User: The target is a putative bacterial pre-16S rRNA nuclease, with this sequence: MSRIEIDEFIKNLNKDAVLLCLDVGTKTIGLATGNLTSYTGSSLKTIRRTKFSLDYKALNDVIEDFNITALVIGYPLNMDGTENRQCQSVRDFARELENRGLRLPYLFWDERLSTDSVDRYLDESVSKRKAKEKGIVDAFAAQLILERVLNVIQEKHIA

The starting binder is this nanobody: DVQLVESGGGLVHPGGSLRLSCAASGRTFSTYAIGWFRQAPGKDREFVAAIFPYGDNAYYADSVQGRFTISRDNDKNSVYLQMNSLKPEDTAVYYCAASRVIIDLYLGVGKIYWGRGTQVTVSS

How does it sit?

Advisor: All structures and binding effects here are computed predictions, not measurements. Numbering runs sequentially along each chain, without an antibody scheme.

The binder's CDR2 loop lies along the target strand S43 to T46. Binder Y54 and R100 form backbone hydrogen bonds with that strand, while CDR3 covers a largely hydrophobic helical patch including target Y121, L122, I136 and F140. This design is the first incumbent, the best so far, against which a mutant is judged.

User: Binder Y59, in CDR2, rests on target E133, G135 and I136. True or false: Y to K at position 59 would outperform the incumbent.

Advisor: False, it is predicted to bind far worse. No reliable pose emerges, so I can only infer that lysine replaces the ring's broad packing surface poorly.

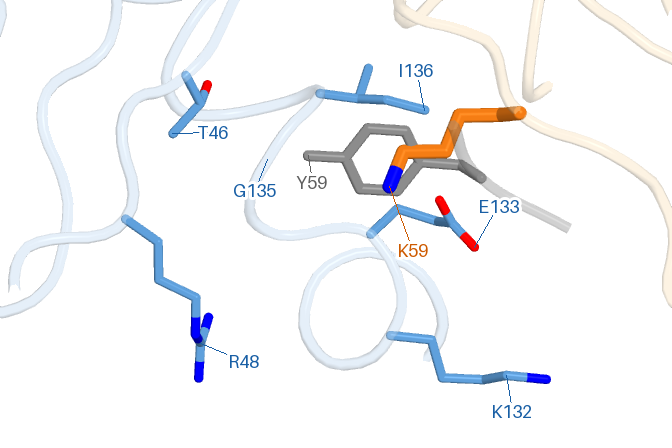
Y to K at position 59 near target E133, G135 and I136, with the old side chain gray, the new orange and target residues blue. The close-ups each come from a single predicted structure, whose polar contacts are dashed; some don't hold up in repeat predictions, and the text doesn't count them.

User: Binder R100, in CDR3, touches target T40 and hydrogen-bonds to the G41 and S43 backbones. Is R to L at position 100 an improvement?

Advisor: No, predicted binding is neither better nor worse. Leucine meets target S42, keeps the backbone bond to S43 and adds one to Q143. Arginine's charge seems dispensable, but the incumbent stays.

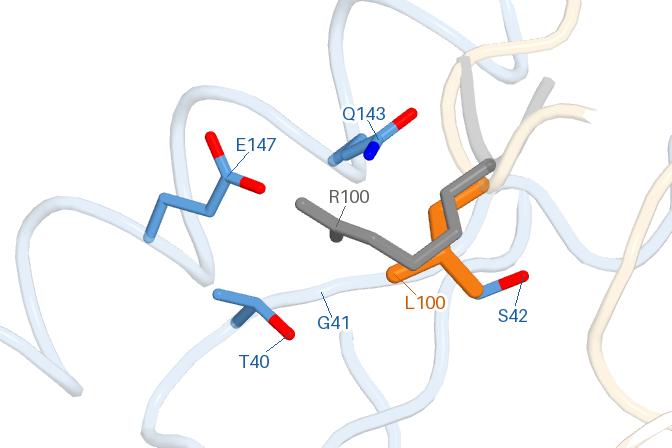
R to L at position 100, near target T40, S42 and Q143.

User: Would V in place of Y at position 59, against target E133, G135 and I136, change binding?

Advisor: Yes, it is expected to weaken it. The pose is again uncertain. Valine is hydrophobic but short, so greasiness alone probably cannot replace the ring.

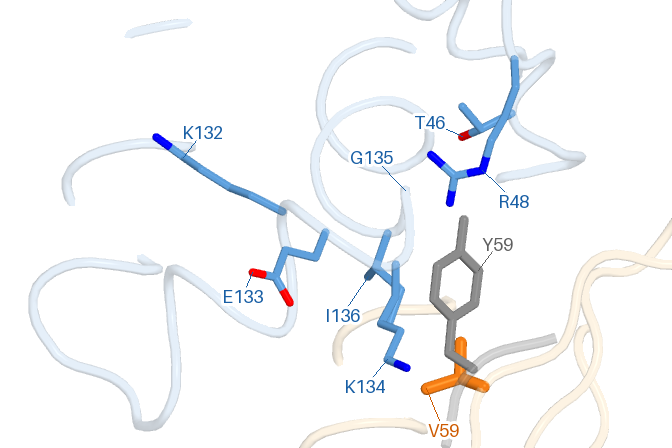
Y to V at position 59, near target E133, G135 and I136.

User: Binder D104 hydrogen-bonds to target Y121, and binder Y106 lies against target V126, K130, E133 and I136. Is D to N at position 104 with Y to D at position 106 bad news?

Advisor: Yes, modelled binding suffers, with no dependable pose. Losing the aromatic packing could matter, but neither swap can be blamed individually.

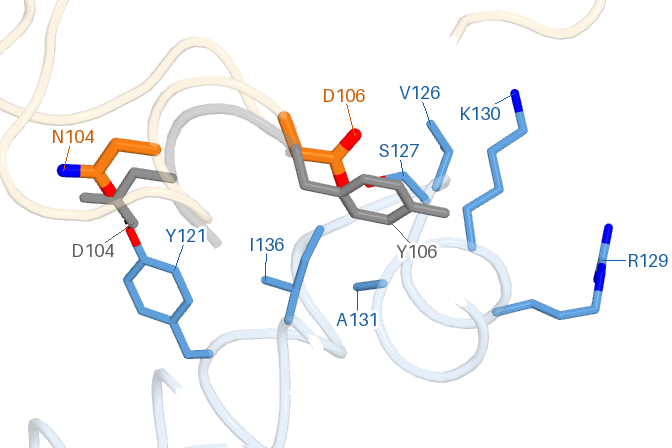
D to N at position 104 and Y to D at position 106, near target Y121, K130 and I136.

User: Binder V109, in CDR3, only grazes target Y121. Is V to K at position 109 a help, a hindrance or neither?

Advisor: A predicted help, and this mutant becomes the incumbent. Lysine packs against target Y121, probably because its longer carbon chain reaches a ring that valine hardly could.

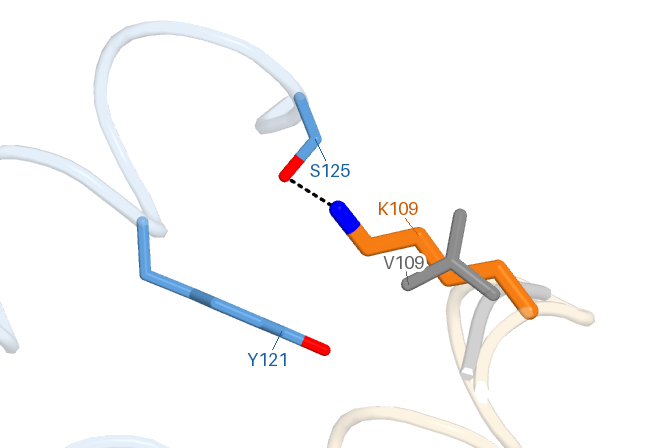
V to K at position 109, near target Y121 and S125.

User: True or false: D to I at position 104, where aspartate hydrogen-bonds to target Y121, would beat the incumbent.

Advisor: False, it is predicted to underperform. Isoleucine cannot make that bond and scarcely reaches Y121, and binder K109 loses its packing there too. The position seems to need a polar partner for the tyrosine.

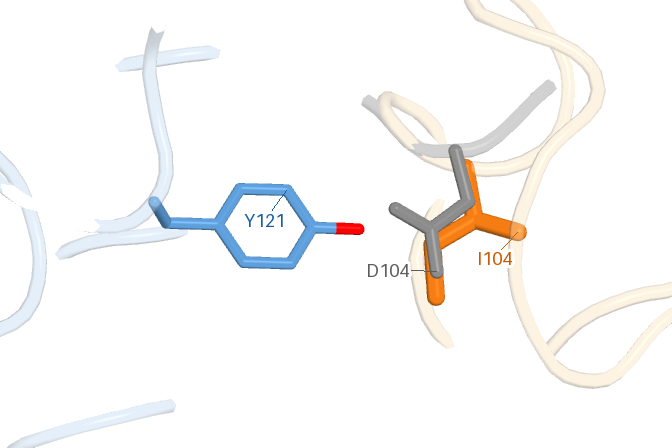
D to I at position 104, beside target Y121.

User: Binder S30, in CDR1, just brushes target F66. Does S to A at position 30 improve things?

Advisor: No, the prediction is a large regression. Alanine makes no lasting target contact, while binder P53 loses target L44 and binder Y54 loses target K45 and V62. Serine's own faint contact cannot explain this; perhaps its hydroxyl helps position the neighboring loop.

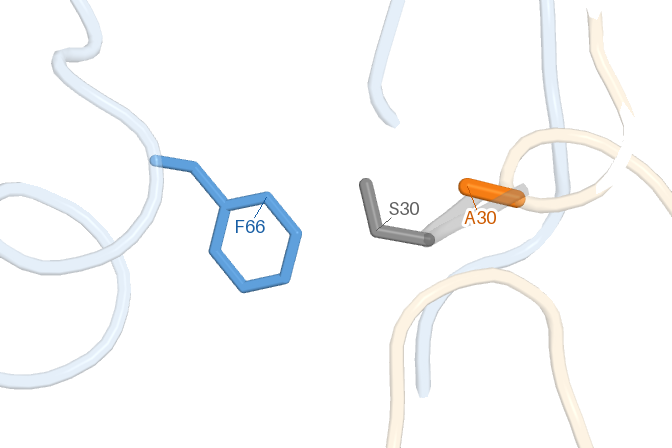
S to A at position 30, near target F66.

User: Binder Y54 packs against target L44, K45, V62, D65 and F66, with a hydrogen bond to D65. Would Y to A at position 54 bind any differently?

Advisor: Yes, more strongly in the prediction, making it the incumbent. Alanine keeps the backbone bond to target L44 and still touches K45. Binder F52 gains packing on target L44, and binder N57 bonds to the target T46 backbone. Removing the ring may let CDR2 settle better along the strand, despite the contacts given up.

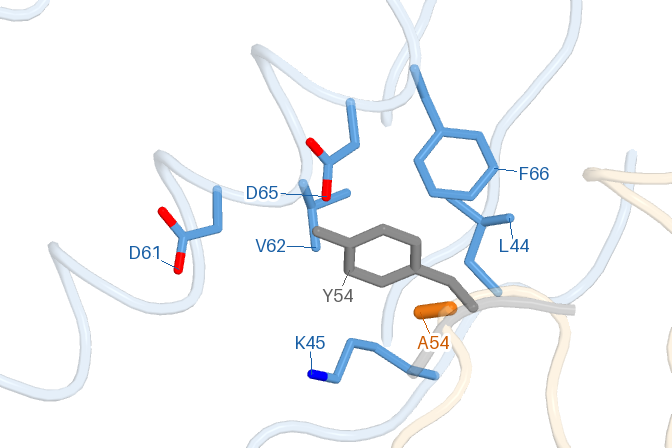
Y to A at position 54, near target L44, K45, D65 and F66.

User: Binder A54 sits at target L44 and K45. Binder Y106 now contacts target A131, K134 and I136 and bonds to the S127 backbone. Is A to Y at position 54 with Y to V at position 106 bad news?

Advisor: Yes, computed binding drops. Tyrosine 54 recovers its old contacts, valine barely reaches target V126 and I136, and binder F52 loses target L44. Undoing the alanine gain and shrinking residue 106 could both contribute.

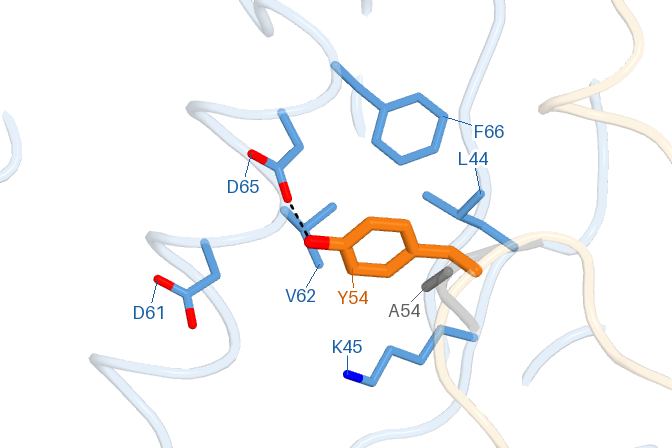
A to Y at position 54, near target L44, V62, D65 and F66.

User: Binder T31, in CDR1, leans on target F66. What is the verdict on T to I at position 31?

Advisor: Neither help nor hindrance, as modelled. Isoleucine only skims target T33 and S42, so its extra hydrophobic bulk apparently finds nothing to fill. Threonine stays.

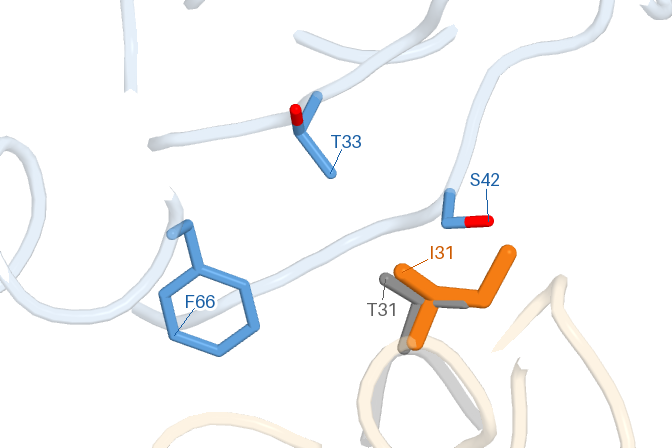
T to I at position 31, near target T33, S42 and F66.

User: Binder L107 touches target Y121 and S125. True or false: L to I at position 107 would outperform the incumbent.

Advisor: False, they are predicted to tie, so leucine remains. Isoleucine contacts target Y121 and V126, though binder K109 slips off Y121. Either isomer seems adequate here.

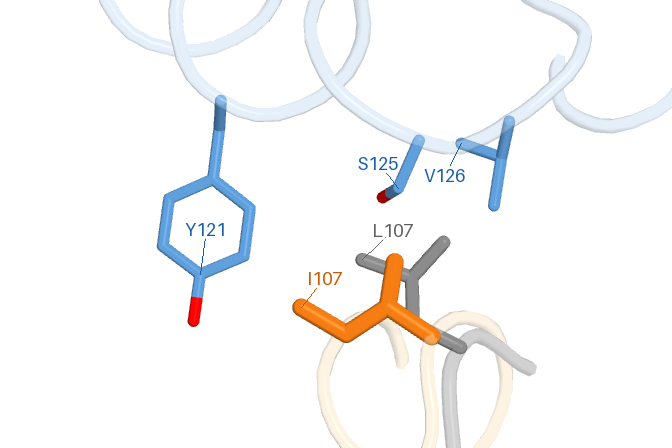
L to I at position 107, near target Y121, S125 and V126.

User: Is D to L at position 104, replacing the hydrogen-bond partner of target Y121, an improvement?

Advisor: No, a predicted regression. Leucine does pack on Y121, but the bond is gone and binder K109 again loses its contact. As with isoleucine, hydrophobic bulk appears a poor substitute for aspartate.

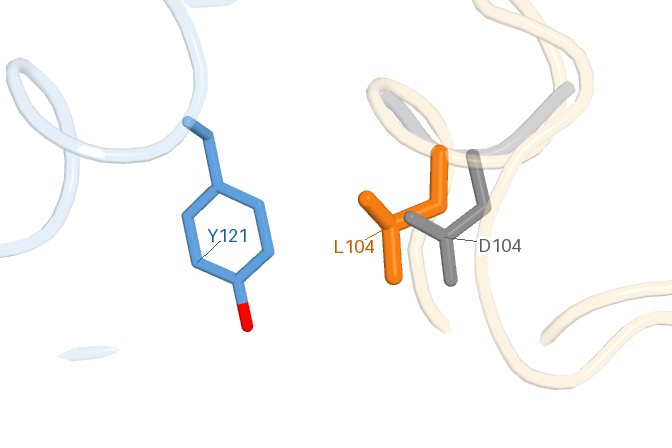
D to L at position 104, beside target Y121.

User: Binder V101 rests on target F140, and binder I102 on target S43 and I136. Would V to N at position 101 with I to L at position 102 change binding?

Advisor: Yes, it is predicted to strengthen, and both swaps enter the incumbent. Asparagine keeps target F140 and leucine keeps I136. Binder F52 gains target S43, and binder Y59 and K109 bond to the backbones of target K134 and Y121 respectively, although binder I103 leaves Y121. The interface may reseat favorably, but neither swap can be credited alone.

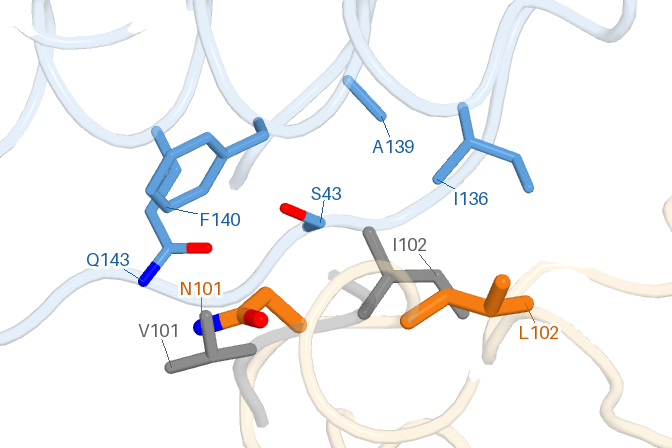
V to N at position 101 and I to L at position 102, near target S43, I136 and F140.

User: Binder N101 sits against target F140. Is N to H at position 101 bad news?

Advisor: Yes, expected binding falls. Histidine keeps F140 and adds packing and a hydrogen bond with target Q143, yet binder A54 loses packing on target L44. The larger ring may nudge the binder off the strand.

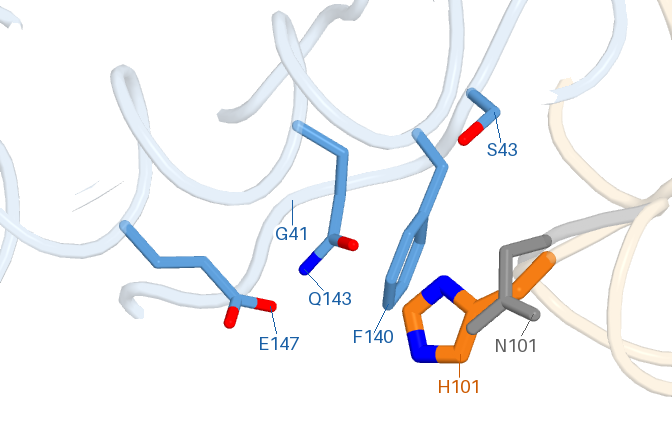
N to H at position 101, near target F140 and Q143.

User: Binder P53, in CDR2, lies on target S43 and L44. Does P to I at position 53 help, hinder or neither?

Advisor: It is a large predicted hindrance. Isoleucine contacts target S42, L44 and F66, while binder T31 loses target T33 and F66. It may crowd out CDR1, and the loop may miss proline's rigidity.

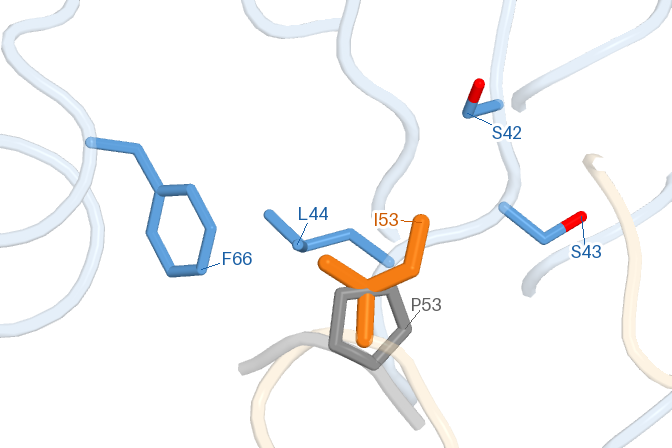
P to I at position 53, near target S42, L44 and F66.

User: Binder R100 now packs and hydrogen-bonds with target T40 and S42, besides its backbone bond to S43. True or false: R to D at position 100 would beat the incumbent.

Advisor: False, it is computed to underperform. The backbone bond and S42 packing survive, but the other hydrogen bonds vanish and aspartate sits near target E147. Since neutral leucine was tolerated earlier, repulsion between the acids is the likelier cause.

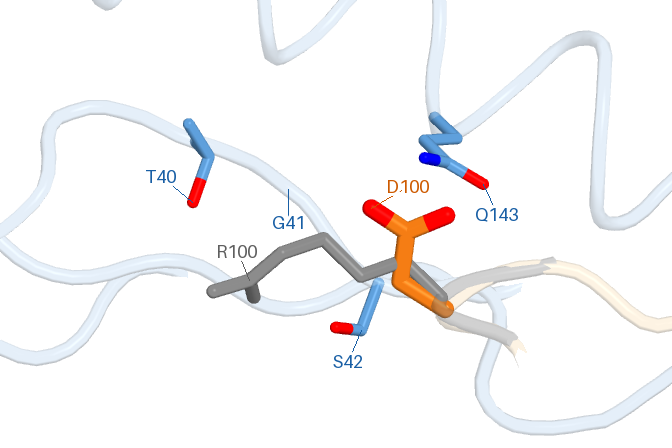
R to D at position 100, near target T40, S42 and Q143.

User: Binder Y59 now packs on target K134 and I136 and bonds to the K134 backbone. Is Y to K at position 59 an improvement in this setting?

Advisor: No, a predicted regression. Lysine touches only target K134, losing I136 and the hydrogen bond. A new salt bridge between binder K109 and target E124 does not compensate. Tyrosine's ring and hydroxyl probably both suit this spot.

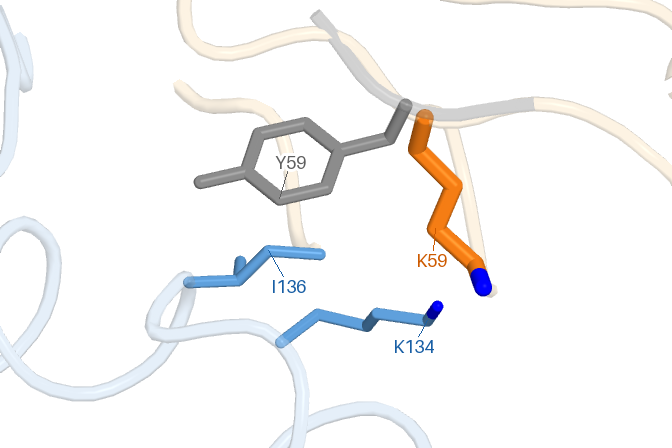
Y to K at position 59, near target K134 and I136.

User: Which design comes out best, and what does this target want?

Advisor: The best carries A54, N101, L102 and K109. It is predicted to bind far better than the start, with a confidently modelled interface.

Its sequence is: DVQLVESGGGLVHPGGSLRLSCAASGRTFSTYAIGWFRQAPGKDREFVAAIFPAGDNAYYADSVQGRFTISRDNDKNSVYLQMNSLKPEDTAVYYCAASRNLIDLYLGKGKIYWGRGTQVTVSS

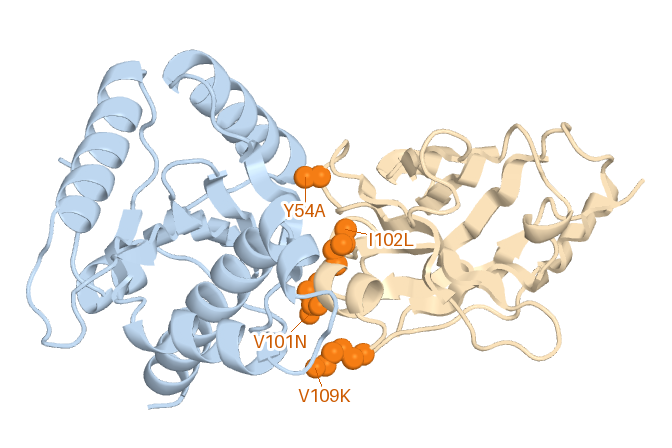
The whole final complex, with the target pale blue, the binder pale orange and side chains that differ from the start as orange spheres.

The predictions favor a close fit to the target's S43 to T46 strand, with backbone bonds from binder positions 54 and 100, proline at 53 and a small side chain at 54. Nearby, they favor keeping binder S30.

On the helices, they favor binder Y59 against target K134 and I136, and hydrophobic binder residues 102, 103 and 106 around target I136. Binder N101 and L102 are supported only as a pair, and Y106 was only replaced alongside other swaps. Target Y121 is best served by a hydrogen bond from binder D104 and the long reach of binder K109.

Binder positions 31 and 107 tolerate isoleucine, and 100 tolerates leucine. The predictions disfavor lysine or valine at 59, an acid at 100, histidine at 101 and aliphatic side chains at 104. Extra contacts from one side chain seem worth little if they unseat the rest of the interface.